User: The target is 3-dehydroquinate dehydratase from Actinomycetota.

Target sequence: MARVRVAVLNGVNLDVLGRRSPEHYGGLTLAELESRIYAWSKELECTTRCRQTNHEGQFVEWCHDALDWADGVILNPGAWSHYSYAIRDAVELFTIPVLEVHLSNIKEREEWRRQSVVSDLATKVIFGKGPDGYREALAFLAENAKAGEAGAEAPPPEETS

Starting binder: MEYTEEQLQKVLDFLKENGLDYVLFSGKGLTKDEYIQFYYIIEQGEDDEDWDAKEVIELVIERRQ

Predicted starting complex, target first:
Amino acid sequence: MARVRVAVLNGVNLDVLGRRSPEHYGGLTLAELESRIYAWSKELECTTRCRQTNHEGQFVEWCHDALDWADGVILNPGAWSHYSYAIRDAVELFTIPVLEVHLSNIKEREEWRRQSVVSDLATKVIFGKGPDGYREALAFLAENAKAGEAGAEAPPPEETS
Amino acid sequence: MEYTEEQLQKVLDFLKENGLDYVLFSGKGLTKDEYIQFYYIIEQGEDDEDWDAKEVIELVIERRQ
């Protein structure tokens, strides 16, 4: 029963999502978002751990932790995605799929939201779909990590060391 | 999203067994979404021996406003 293990990393200001602009976030709360992610994980037969922080260093350390146990990463750094090279350097360490998610359509908002310092490291970038962006990311990981998991348990037979 | 009485009781039992039931009387208690979230976190801990459901629930509790 080797389930796909997914790290869901939500960054700055996502803890107060329910107080943010309804035009962009529809009154969604973090609790509602996470409950949907965990329910979708059951449907997709993934094991997920959702984490959120407003502390950049904690986000970095959670990226480092995920190197040891995650088969895939769903990444929503919030505003940090637009400028945090500390997070970029942490994300660069991942050799597993990384899916970057933005709840709002960042291309229709302020100009500074249109740039991301992590998008070129991501396997896929999903924006403007609200919470359904997380479902799309989970479905991608459940499908792709199953293929990777089948080959991950044994050393390569051509390894001579 | 909805939960059954059995699912609710499972969450309540887990909170009591792990010394986390104080959250039921802090502020407004738990919302429906938090009960659903806790249920699935607990179920993941049953499905994956290396998964510490208590630790994950503690992180959720620490973030509450």

Model: All structures and binding effects here come from computation, not measurement.

User: In binder helix 3, Gln37 hydrogen-bonds to target Glu34 and rests against Ser35 and Tyr38. What does mutating glutamine 37 to aspartate do?

Model: Predicted affinity falls, and no reliable binding pose emerges. Aspartate is shorter, and its negative charge probably repels target Glu34.

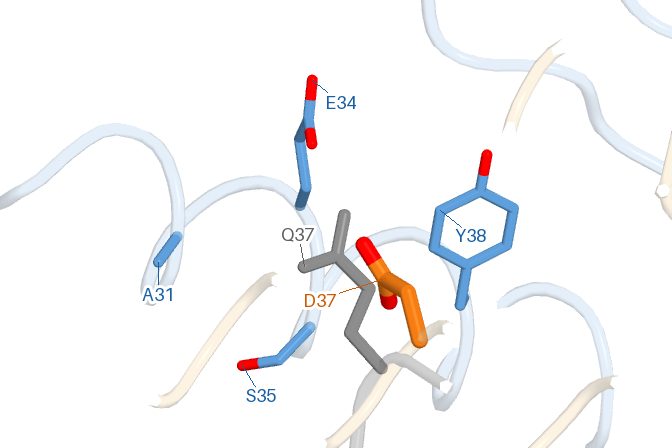
Glutamine 37 to aspartate, overlaid on the baseline pose, with the old side chain gray, the new one orange and target residues including Glu34, Ser35 and Tyr38 blue. Each close-up shows one of several predicted models, with close polar atoms joined by dashes; the text follows the consensus of the predictions, so the two can differ.

User: And glutamine 37 to tyrosine, beside the same target residues?

Model: This variant ranks lower, with an uncertain pose. A rigid ring may fit poorly where flexible glutamine reaches its partner.

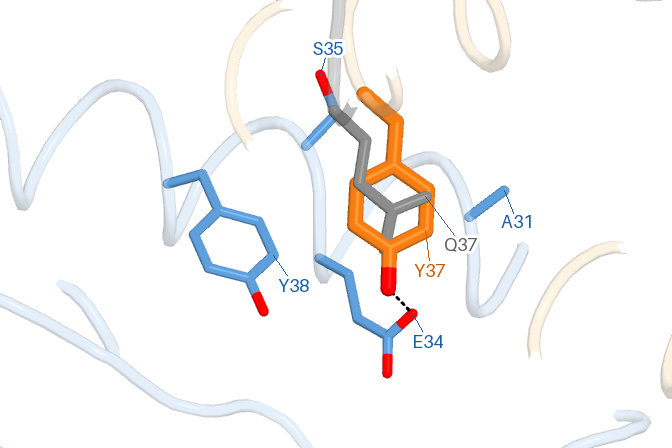
Glutamine 37 to tyrosine, near target Glu34, Ser35 and Tyr38.

User: What about aspartate 33 to histidine, glutamine 44 to tyrosine and leucine 59 to tryptophan together? Binder Asp33 touches target Ala31 and Glu32. Binder Gln44 contacts target Tyr38 and Thr47 and hydrogen-bonds to Thr48, while Leu59, in binder helix 4, grazes target Arg51.

Model: Computed binding goes down sharply, and the binder cannot be placed reliably. The larger rings may crowd the interface, but no single mutation can be blamed.

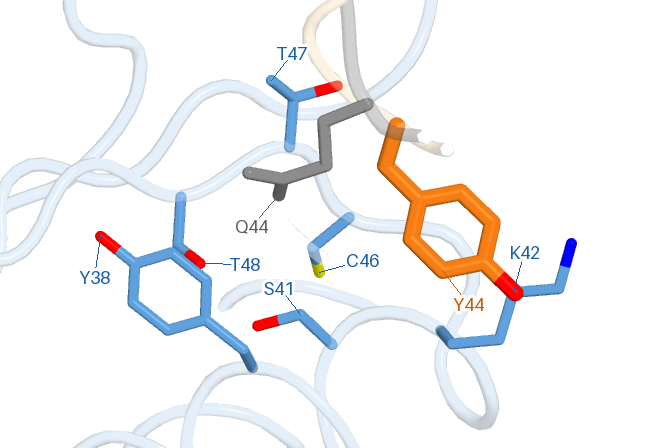
Glutamine 44 to tyrosine, overlaid on the baseline pose near target Tyr38, Thr47 and Thr48.

User: Binder Asp33 sits near the like charge of target Glu32. How does aspartate 33 to arginine fare?

Model: It comes out behind in the prediction, without a dependable pose. The opposite charge looks attractive, but arginine may be too large here.

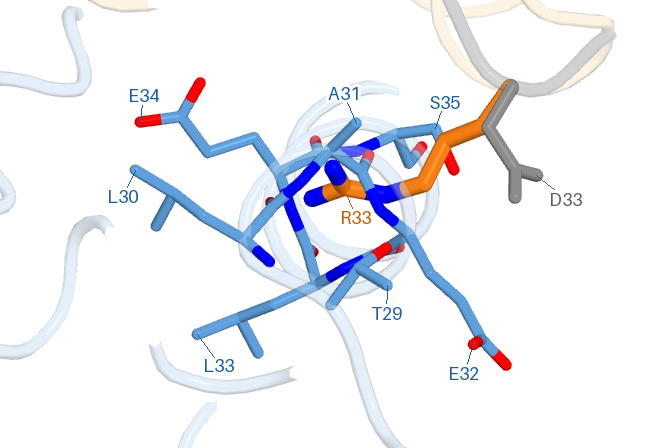
Aspartate 33 to arginine, overlaid on the baseline pose near target Ala31 and Glu32.

User: Tyr40, in binder helix 3, lies against Tyr38, Ala39 and Lys42 on a target helix. What about tyrosine 40 to isoleucine?

Model: Predicted affinity falls steeply, and the pose is unresolved. A smaller, branched side chain probably cannot cover the same surface as the ring.

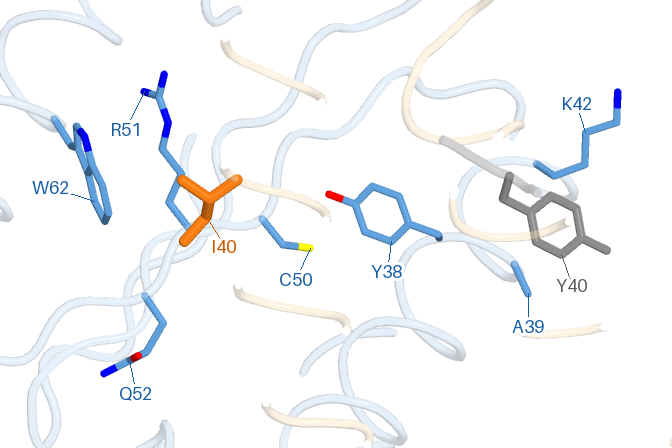
Tyrosine 40 to isoleucine, overlaid on the baseline pose near target Tyr38, Ala39 and Lys42.

User: Suppose tyrosine 40 to valine comes with arginine 63 to leucine and glutamine 65 to histidine. Binder Arg63 touches target Leu30 and forms a salt bridge with Glu34; the binder's terminal Gln65 has no lasting contact.

Model: The variant ranks far lower, with no trustworthy pose. Losing the ring and the salt bridge could both matter, though their effects are not separated.

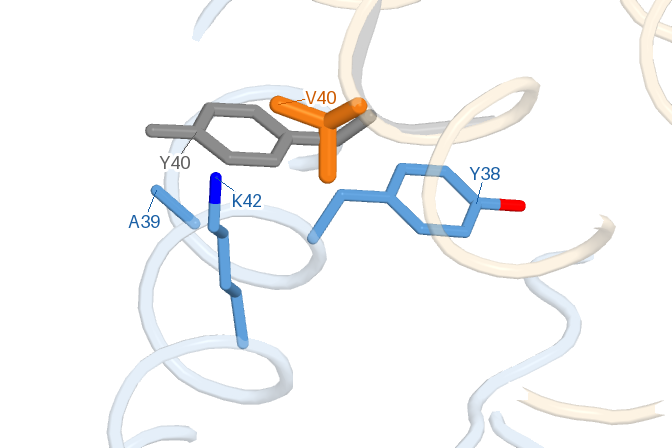
Tyrosine 40 to valine, near target Tyr38, Ala39 and Lys42.

User: What does glutamine 44 to tryptophan do, where the binder hydrogen-bonds to target Thr48?

Model: It underperforms in silico, and its placement is unclear. The bulky ring probably cannot reproduce glutamine's hydrogen bonds to that target strand.

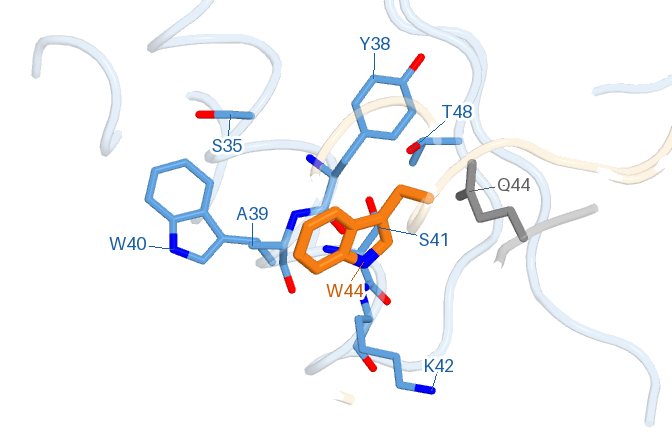
Glutamine 44 to tryptophan, overlaid on the baseline pose near target Tyr38, Lys42 and Thr48.

User: The binder's own Glu34 only brushes target Ala31. What about glutamate 34 to lysine?

Model: Computed binding goes down a long way, leaving no reliable pose. That faint contact does not explain the loss.

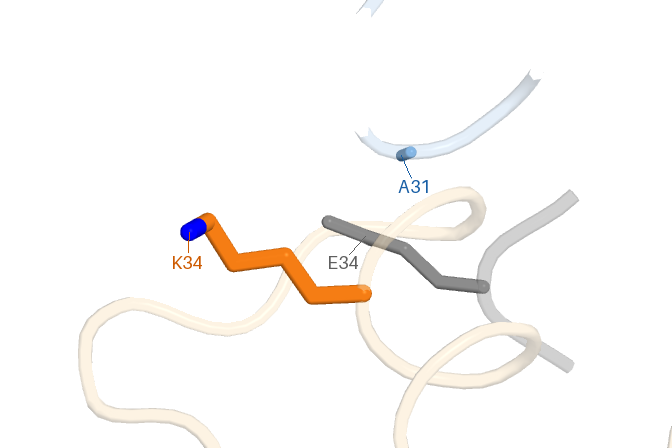
Binder glutamate 34 to lysine, near target Ala31.

User: Glu43, in binder helix 3, leans on target Lys42 and forms a salt bridge with it. How about glutamate 43 to glutamine?

Model: Predicted affinity rises, and this becomes the baseline. Binder Gln43 only skims target Lys42, while binder Asp48 and Trp51 gain contact with target Arg3 and Arg5, respectively. Binder Asp50 loses its salt bridge to target Arg5, and binder Gln44 its hydrogen bond to the backbone of target Thr48. These mixed shifts do not clearly explain the gain.

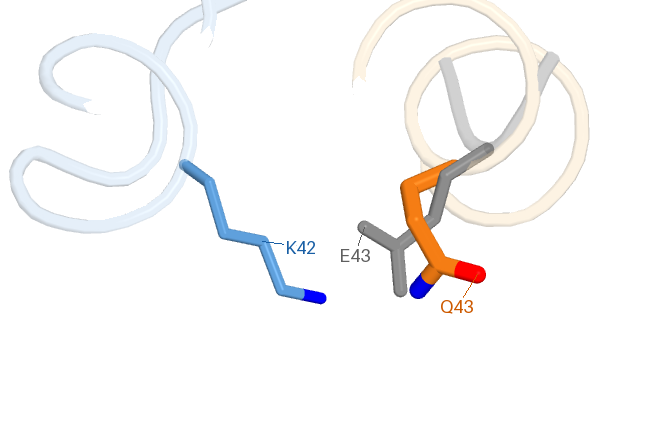
Glutamate 43 to glutamine, beside target Lys42.

User: What of glutamine 44 to asparagine, aspartate 47 to leucine and arginine 63 to glutamate? Binder Gln44 still hydrogen-bonds to target Thr48, and binder Asp47 and Arg63 pair with target Lys42 and Glu34, respectively.

Model: This comes out far behind in the prediction, with no settled pose. Plausibly the damage is shared: the amide is shortened, both charge pairs are removed, and an acid faces target Glu34.

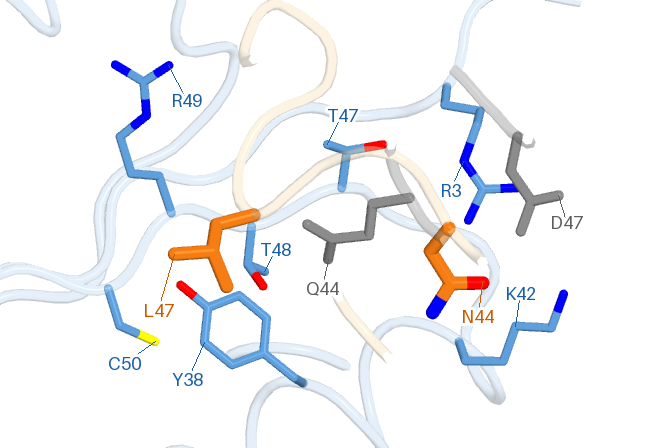
Glutamine 44 to asparagine and aspartate 47 to leucine, overlaid on the baseline pose near target Arg3, Lys42 and Thr48.

User: Binder Leu59 lightly touches target Arg49 and Arg51. What happens with leucine 59 to glutamate?

Model: Computed binding goes up sharply, making this the baseline, with Gln43 retained. Binder Glu59 forms salt bridges with both arginines, although binder Glu55 loses its bridge to target Arg49. An acid likely complements this positively charged strand much better than leucine.

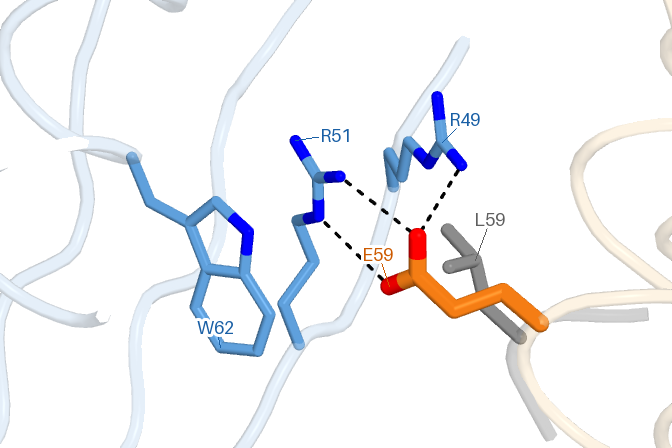
Leucine 59 to glutamate, near target Arg49, Arg51 and Trp62.

User: And glutamine 44 to asparagine alone, where the binder meets target Tyr38, Thr47 and Thr48?

Model: It ranks far lower. Binder Asn44 merely grazes target Arg3, Tyr38 and Lys42, and the hydrogen bond to Thr48 is gone. Asparagine keeps the amide but is one carbon shorter, so reach appears to matter.

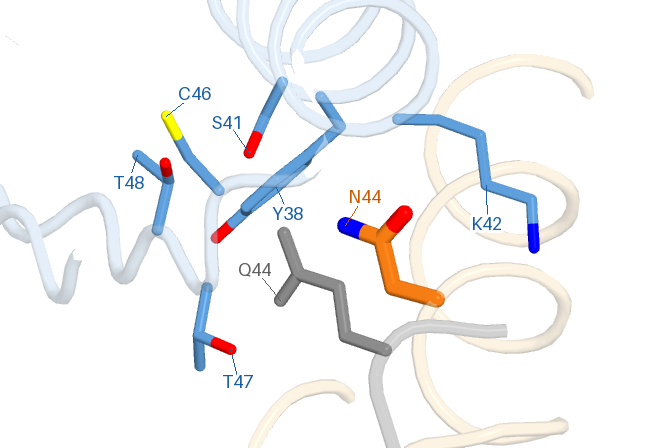
Glutamine 44 to asparagine, near target Tyr38, Thr47 and Thr48.

User: How does aspartate 33 to asparagine do against target Ala31 and Glu32?

Model: Predicted affinity is essentially unchanged, so the baseline keeps aspartate. Binder Asn33 retains those contacts and adds a hydrogen bond to target Ser35. The charge repulsion it removes seems to cost little.

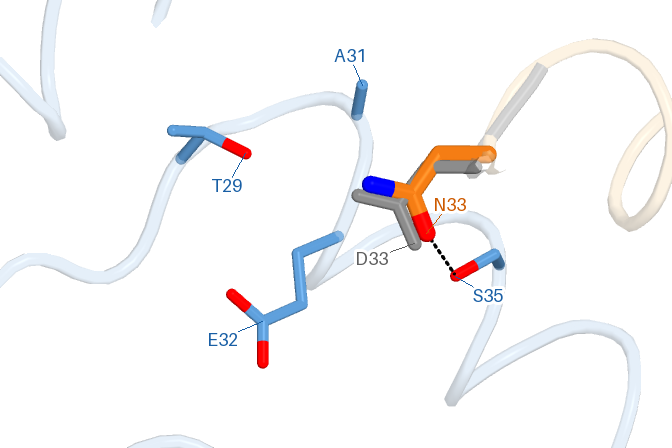
Aspartate 33 to asparagine, near target Ala31, Glu32 and Ser35.

User: Consider glutamine 37 to lysine, tyrosine 40 to threonine and glutamate 59 to lysine. The first two positions contact the target helix around Tyr38, and the third pairs with target Arg49 and Arg51.

Model: The variant underperforms badly in silico, and its pose is uncertain. Binder Lys59 probably repels the arginines, but the other mutations may also contribute.

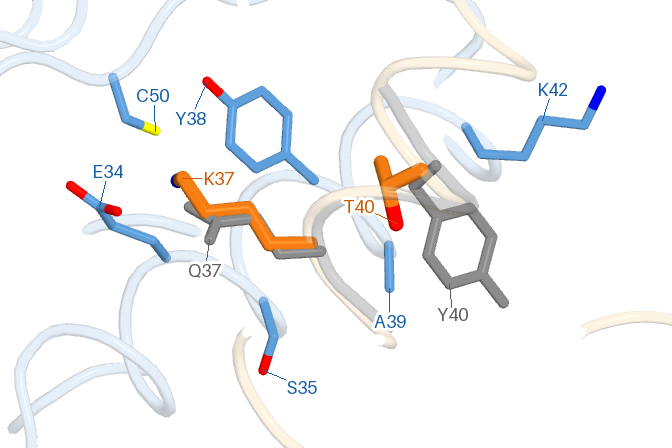
Tyrosine 40 to threonine and glutamine 37 to lysine, overlaid on the baseline pose near target Glu34, Tyr38 and Lys42.

User: What about isoleucine 36 to tyrosine, glutamine 37 to tryptophan and glutamate 59 to tyrosine? Binder Ile36 rests on target Ser35, Gln37 bonds to target Glu34, and Glu59 holds the target arginines.

Model: Predicted affinity falls a long way. Binder Tyr36 hardly reaches target Ser35, and binder Trp37 lies along the target helix without the hydrogen bond. Binder Tyr59 contacts target Arg51 and Trp62 and bonds to the Gln52 backbone, but makes no salt bridges. The added aromatic surface apparently fails to replace what is lost.

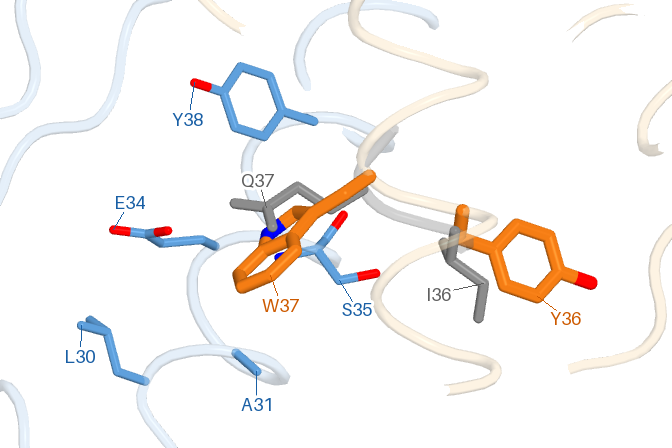
Glutamine 37 to tryptophan and isoleucine 36 to tyrosine, near target Ala31, Glu34, Ser35 and Tyr38.

User: And tyrosine 3 to leucine, aspartate 33 to alanine and tryptophan 51 to phenylalanine? Binder Tyr3 has no persistent contact, Asp33 touches target Ala31 and Glu32, and Trp51, in a binder loop, touches target Arg5, Thr47, Arg49 and Trp69.

Model: This comes out ahead in the prediction and becomes the baseline. Binder Leu3 still lacks steady contact, Ala33 keeps its target neighbors without the like charge, and Phe51 retains only target Thr47. Binder Asp50 regains its bridge to target Arg5, and binder Gln44 shifts its hydrogen bond to the backbone of target Thr48. Smaller side chains may let the binder settle better, but no mutation can be credited alone.

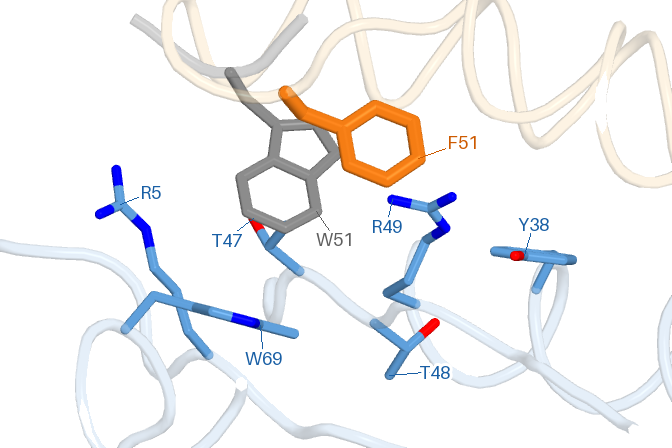
Tryptophan 51 to phenylalanine, near target Arg5, Thr47, Arg49 and Trp69.

User: Which design ranks highest overall?

Model: That last variant, whose predicted affinity is far above the starting binder's. It carries Leu3, Ala33, Gln43, Phe51 and Glu59.

Final binder: MELTEEQLQKVLDFLKENGLDYVLFSGKGLTKAEYIQFYYIIQQGEDDEDFDAKEVIEEVIERRQ

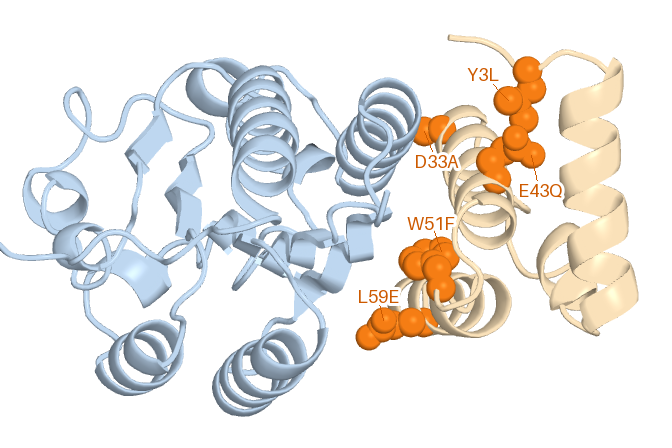
The final complex, with the target pale blue, the binder pale orange and side chains that differ from the start as orange spheres.

User: What does this target want from a binder?

Model: The predictions favor acids facing the target's basic residues, most clearly binder Glu59 against target Arg49 and Arg51. In the final model, binder Asp47 also pairs with target Lys42, binder Asp48 and Asp50 with target Arg5, and binder Arg63 with target Glu34, though no variant isolates those pairs.

Along binder helix 3, they favor glutamine at 37 and 44, reaching target Glu34 and Thr48, with tyrosine at 40 covering the surface around target Tyr38. Glutamine is preferred over glutamate at binder position 43, and alanine at 33 and phenylalanine at 51 are accommodated together.

On the binder, they disfavor shorter or aromatic replacements at 37 and 44, small branched residues at 40, arginine at 33 and lysine at 34. Combinations that give up the acid at 59 also rank far lower.